# A minibinder against a Legionella sensory histidine kinase

The starting design was an 87-residue minibinder that laid helices 1 and 4 against its target, a sensory histidine kinase/response regulator from Legionella.

Target sequence, possibly a single domain: MSYPIHILIVEDSEIAQMAIEASLAQHGCIVDVAHDAECALQKAHSHHYDVILMDINLGSGLDGFDLAAQIKSQSVLNKKTSIAAVTSHIEPEYRDKAKAVGMVGYFNKPFTHQHAEKIVGFVKNNQLVRILSHMK

Starting binder: MSRKELILEARIMLEAASRVILGILEDEEDKKSLRKTMKEARKLIEKGELEEFFIKIYEVLMNFPGYPKIRRLIRLVKKLLKEAEKQ

A model of the two together, with the target as the first chain:
Amino acid sequence: MSYPIHILIVEDSEIAQMAIEASLAQHGCIVDVAHDAECALQKAHSHHYDVILMDINLGSGLDGFDLAAQIKSQSVLNKKTSIAAVTSHIEPEYRDKAKAVGMVGYFNKPFTHQHAEKIVGFVKNNQLVRILSHMK
Amino acid sequence: MSRKELILEARIMLEAASRVILGILEDEEDKKSLRKTMKEARKLIEKGELEEFFIKIYEVLMNFPGYPKIRRLIRLVKKLLKEAEKQ
Repeated sequence: MSYPIHILIVEDSEIAQMAIEASLAQHGCIVDVAHDAECALQKAHSHHYDVILMDINLGSGLDGFDLAAQIKSQSVLNKKTSIAAVTSHIEPEYRDKAKAVGMVGYFNKPFTHQHAEKIVGFVKNNQLVRILSHMK
Repeated sequence: MSRKELILEARIMLEAASRVILGILEDEEDKKSLRKTMKEARKLIEKGELEEFFIKIYEVLMNFPGYPKIRRLIRLVKKLLKEAEKQ
């Protein structure tokens, strides 16, 4: 691996943050954490991420669907960044909403090692496709 | 906190503790022993025995007292145990 994958986690639960961080760290990822929507927007305005992992339930304020739409519309650095949901919601309506806002994945909690493998694989494949497109 | 919410928190705690400790352990036999212990702990969640689950996780975590992430998990498991006692 020639450079580390940089991931933003948007999650208000400390235990959930630790589960996601520990799983991703085993793959050499650099992980930033935002505990609410305001923090996530601030970080997305300041830094580029290879993927954003988004909890749909963020307590008060914007929900994760609204936040994802806002990042894609307002962040110069992350308007093309892939966003995946990591959530406790199992209802099909939430998967439909995730797709409608352009999320590329939907993972039910708890976040597992297998979920981390899928995210890392997706980012690496997306980077390869981008390199090949540029060579044309 | 509702009972459904506490069950989910227990499942998340099991995953967090498992991943953090597996990142500390170097010996494969120790890792195998941890996985067996955590599989038994999962059964406590499935039976709804949440107080026993959090006590068991606390005891496992106390085997690694010198690690900052473990100290954070110990604080969090104590908080969740108090919630389980209210059930």

Every structure here, and every gain, loss or tie, was computed rather than measured.

On binder helix 1, L8, R11 and E15 met the target loop spanning K109 to T112, while I12, M13, A16 and R19 followed the target helix bearing I15, A19 and A22. Binder helix 4 covered target M18 with K69, R72 and L73, and target I15 with L76 and L80. Its R72 and R75 formed salt bridges with target E14.

## The two contact helices

The first mutant was G23S+L76Q. Binder G23 had grazed target Q26, and L76 had rested on target E14 and I15. It came out far behind the start in the prediction and could not be placed reliably. A polar amide may suit the nonpolar target I15 poorly, though the serine could also have contributed.

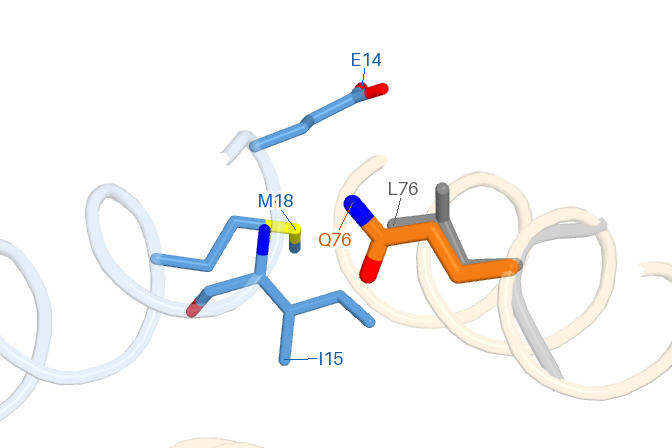
L76Q overlaid on the earlier pose by target E14, I15 and M18, with the old side chain gray, the new orange and the target blue. Only one of the repeated predictions is pictured each time, with dashes for its possible hydrogen bonds; the text follows the consensus of the predictions, so the two can differ.

R19H+K39R changed an arginine lying against target A22 and H113, plus a helix 2 lysine outside the interface. This mutant was predicted to bind more tightly and became the running best. H19 kept both contacts, added target S23 and Q26, and hydrogen-bonded to Q26, including through backbone. R39 made no steady contact, so the compact, polar ring was the likelier cause.

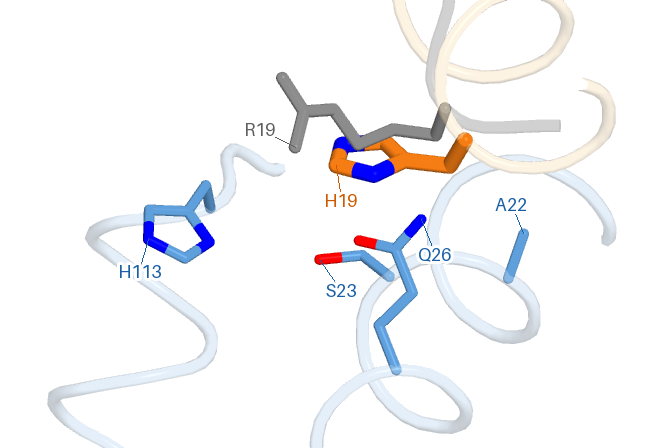
R19H with target A22, S23, Q26 and H113.

## Helix 1 and the target loop

In L8A+E9G+R11K, the original leucine had touched target K109, the glutamate had brushed target I15, and the arginine had leaned on target P110. The mutant ranked far worse, with no dependable binding mode. Alanine offers less nonpolar surface and glycine loosens helices, so either might have been responsible.

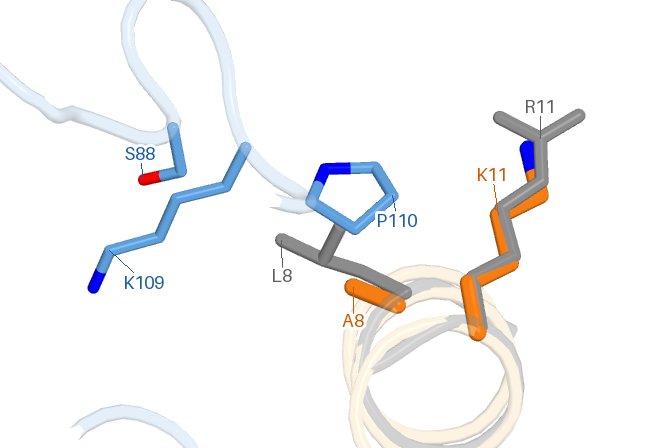
L8A+R11K overlaid on the earlier pose by target S88, K109 and P110.

E9D+I12V+E15Q+K69F again altered E9, along with I12 (on target I15, A16, K109 and P110), E15 (on target P110) and K69 (on target M18). It was expected to be a far weaker binder, and its position was uncertain. Shortening the central I12 may have left a gap, although no edit was isolated.

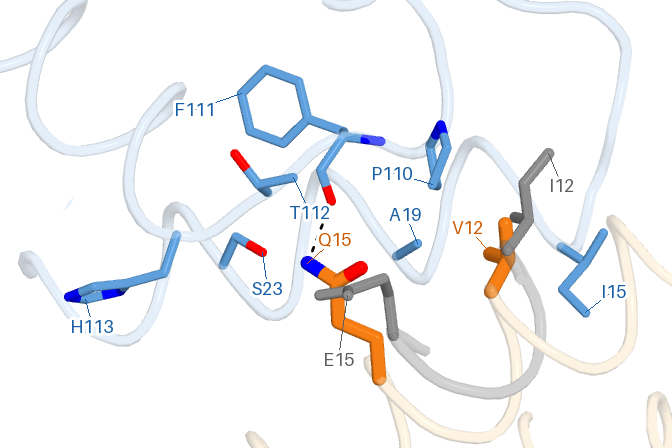
I12V+E15Q with target I15, A19, S23 and P110 to H113.

R11Q+L25I replaced the arginine on target P110 and a leucine without steady target contact. It ranked about level with the running best and was not kept. Q11 still lay on the proline, suggesting that this contact needed no positive charge.

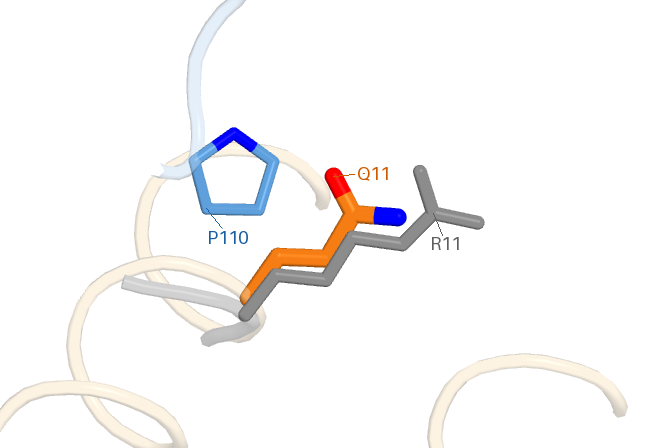
R11Q with target P110.

## Around target E14 and I15

R11Q+E52K+F64Y+L76I combined the same edit at target P110 with two outside the interface and one at the leucine on target E14 and I15. The predicted effect was positive, and all four edits entered the running best. Q11 and I76 kept their predecessors' partners, while binder E15 lost target P110. These contacts did not explain the gain.

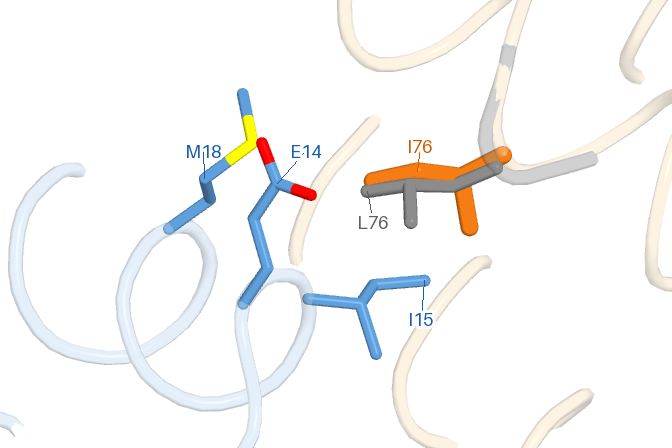
L76I with target E14, I15 and M18.

Next came E9M+Q11I+V20M+I76K. Binder E9 and V20 had skimmed target I15 and A22, respectively; Q11 had met target P110, and I76 target E14 and I15. The mutant fell far behind in the prediction and found no convincing placement. Lysine's charge beside target I15 may have cost more than nearby E14 could repay, but the other edits clouded that reading.

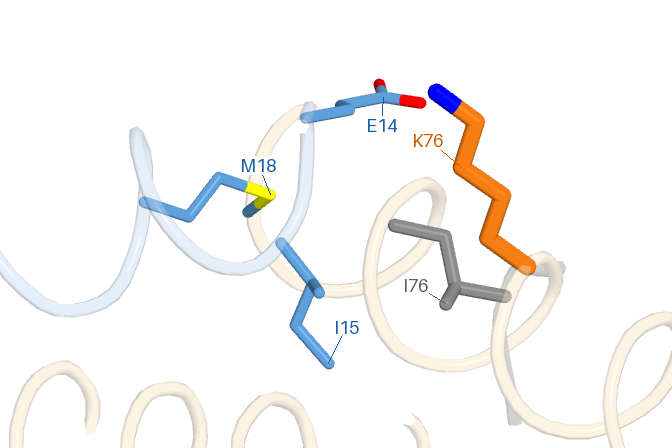
I76K overlaid on the earlier pose by target E14, I15 and M18.

I12F+A16V+I76L enlarged I12 (on target I15, A16 and P110) and A16 (on target M18 and A19), and restored leucine beside target E14 and I15. It was predicted to bind far more weakly. F12 added target A19 and K109, V16 added target I15, and E9 gained target I15 and a hydrogen bond to target S13. However, L76 lost target I15, Q11 lost target P110, and H19 lost target S23 and its backbone hydrogen bond to Q26. Extra central bulk probably shifted the binder, trading away better contacts.

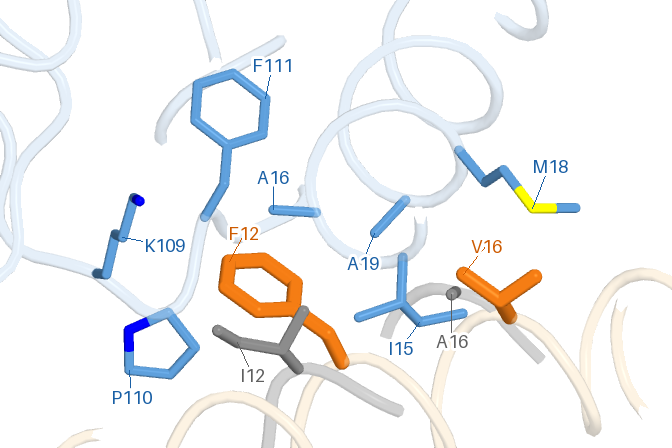
I12F+A16V with target I15, A16, M18, A19 and K109 to F111.

Q11K+I76L changed the glutamine on target P110 and the isoleucine on target E14 and I15. The prediction hardly moved, and the running best stood. Both residues kept their partners, suggesting that leucine and isoleucine served similarly at binder position 76.

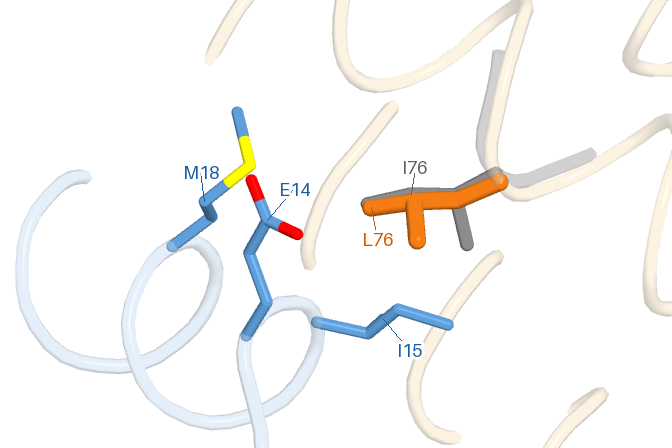
I76L with target E14, I15 and M18.

Y58K+G66K+I76L paired that same swap at target E14 and I15 with lysines at noncontacting sites in helix 3 and a loop. It ranked better and became the running best. Contacts were unchanged. Since I76L had appeared in a neutral mutant, the lysines may have helped, perhaps through overall charge or the binder's fold.

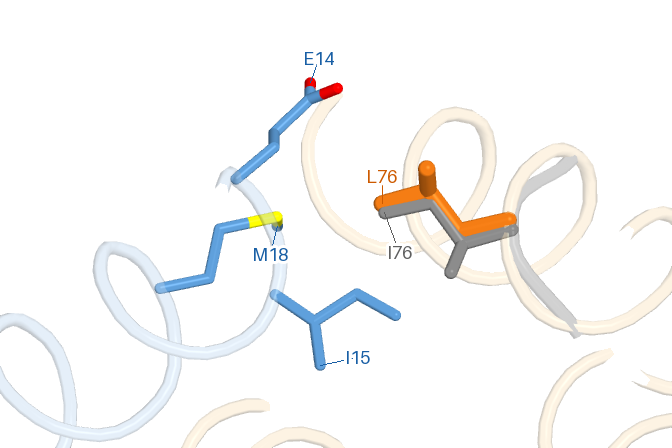
I76L beside target E14, I15 and M18.

L8V+A16V+L76I edited the residues on target K109, on target A19, and on target E14 and I15, respectively. The predicted effect was negative. V8 added target S88, V16 added target I15, binder E5 and E9 hydrogen-bonded to target N57 and S13, and R72 gained a salt bridge to target E21. Yet Q11 left target P110, and H19 left target A22 and S23. Both A16V mutants thus showed similar losses, hinting that valine was too bulky there.

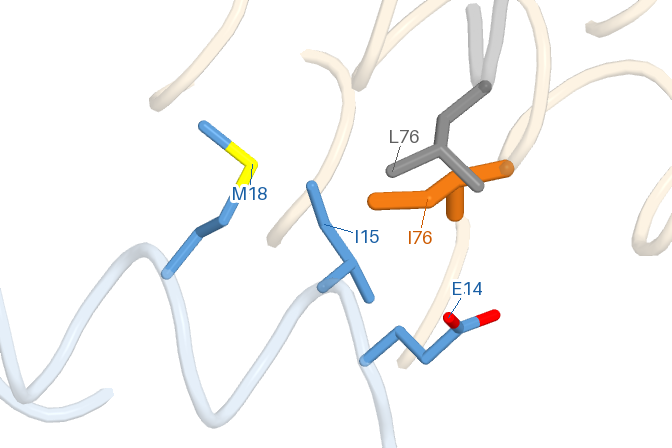
L76I with target E14, I15 and M18.

## The flanks of helix 1

I21L+S33E+E59N changed residues in helices 1, 2 and 3 that had no lasting target contact. Predicted binding stayed about the same, so the edits were dropped. The replacements also stayed off the target, which plausibly explained the tie.

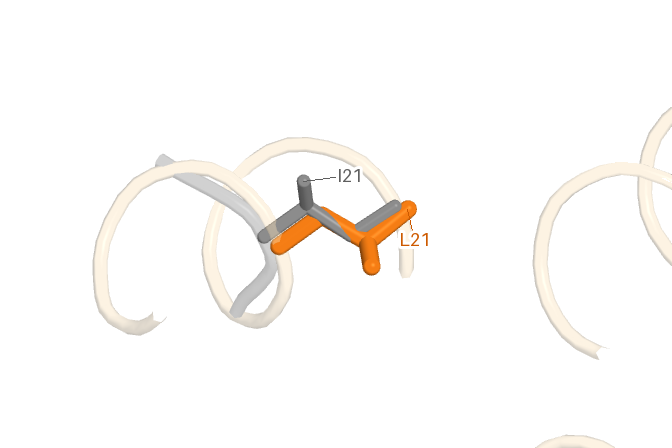
I21L, with no target residue close enough to draw.

In L8Y+E15H+V20L, the old residues had touched target K109, T112 and, faintly, A22. A far weaker binder was expected, and no trustworthy arrangement emerged. Rings beside the target loop may have crowded it, though the larger leucine could also have interfered.

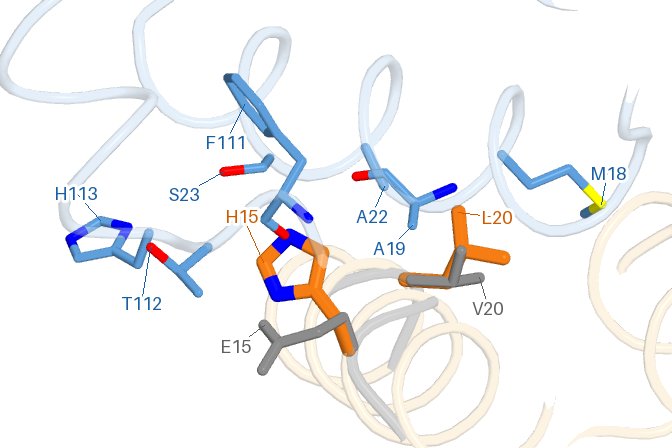
E15H+V20L overlaid on the earlier pose by target M18, A19, A22, S23 and F111 to H113.

Q11E+V20I altered the glutamine on target P110 and the valine grazing target A22. It came out behind in the prediction. E11 retained the proline, and I20 pressed on target M18 and A22. Either the negative charge or the added bulk could have hurt; the contacts did not settle which.

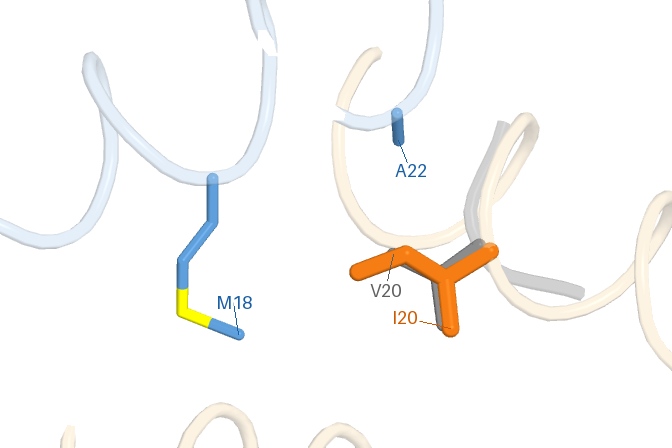
V20I with target M18 and A22.

L8H+E15F+L80Q replaced the residues on target K109 and T112, plus a helix 4 leucine that now only brushed target I15. It ranked far worse and lacked a reliable docking geometry. Rings at binder positions 8 and 15 were again suspects, as was the loss of nonpolar surface at position 80.

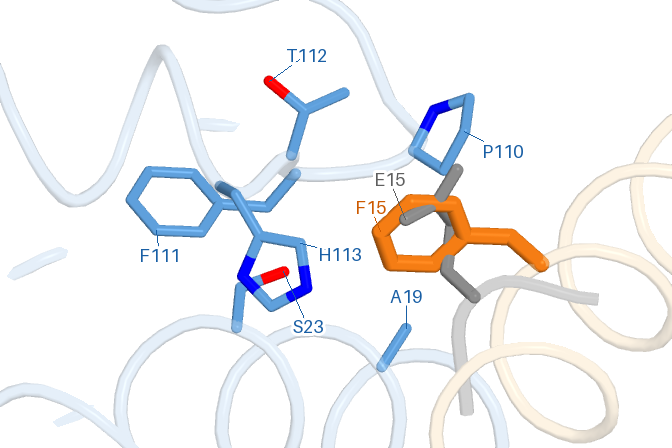
E15F with target A19, S23 and P110 to H113.

## Beyond the contact face

L14W+D27G+K31P changed helix 1, the following loop and helix 2, all at sites without steady target contact. The mutant came out ahead in the prediction and became the running best. None of the new residues engaged the target, but binder R72 gained packing against target E14. An indirect adjustment of the helices was possible, though no single edit could be credited.

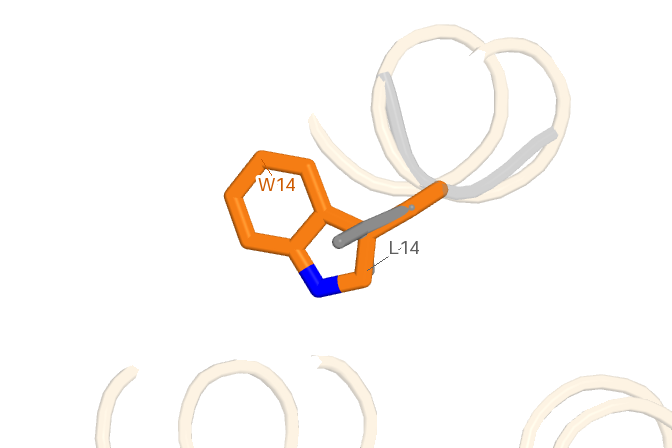
L14W, with no target residue close enough to draw.

K79E+K82A removed two helix 4 lysines that had no persistent target partner. The predicted effect was neutral, leaving the running best in place. Neither replacement engaged the target, and R72 lost its packing on target E14, so that contact alone probably mattered little.

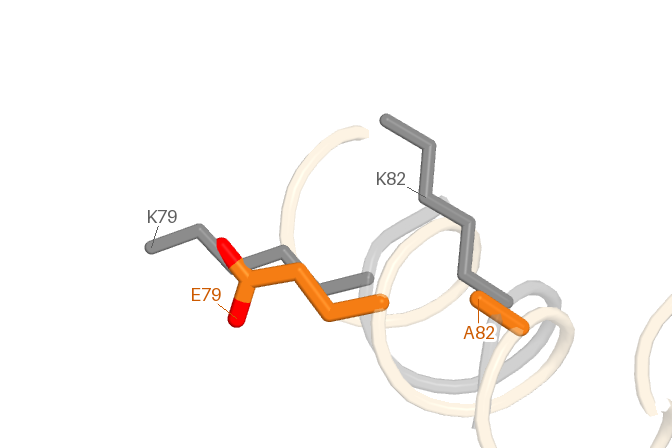
K79E+K82A, with no target residue close enough to draw.

## The whole interface

The best design overall carried R11Q+L14W+R19H+D27G+K31P+K39R+E52K+Y58K+F64Y+G66K. It ranked far better than the start, with a confidently modelled interface.

Final binder: MSRKELILEAQIMWEAASHVILGILEGEEDPKSLRKTMREARKLIEKGELEKFFIKIKEVLMNYPKYPKIRRLIRLVKKLLKEAEKQ

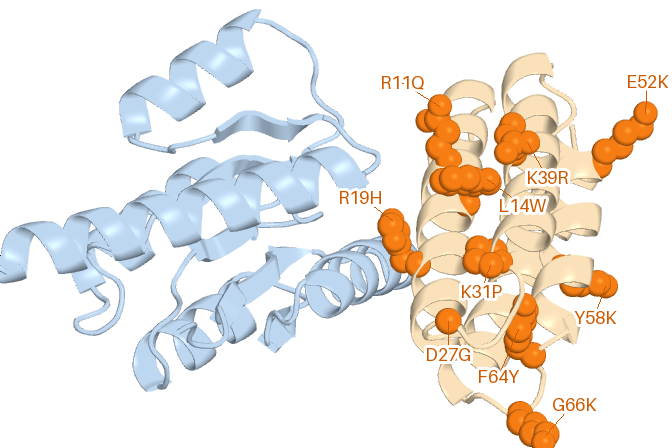
The final complex, with the target pale blue, the binder pale orange and side chains differing from the start as orange spheres.

The predictions favored a close nonpolar fit over target I15, M18 and A19, supplied by binder I12, M13, a small A16, L73, L80, and leucine or isoleucine at 76. Around this patch, they favored binder H19 hydrogen-bonding to target Q26, with R72 retained against target E14 and K69 against target M18. Along the target loop, binder L8 and E15 stayed, while position 11 accepted arginine, glutamine or lysine. Edits away from the interface also helped, for reasons the contacts left unclear.

The predictions disfavored mutants with extra bulk at binder positions 12, 16 or 20, shorter side chains at 8 or 12, rings at 8 and 15, or a polar residue at 76. Each of those edits came with others, so the individual warnings remained inferences.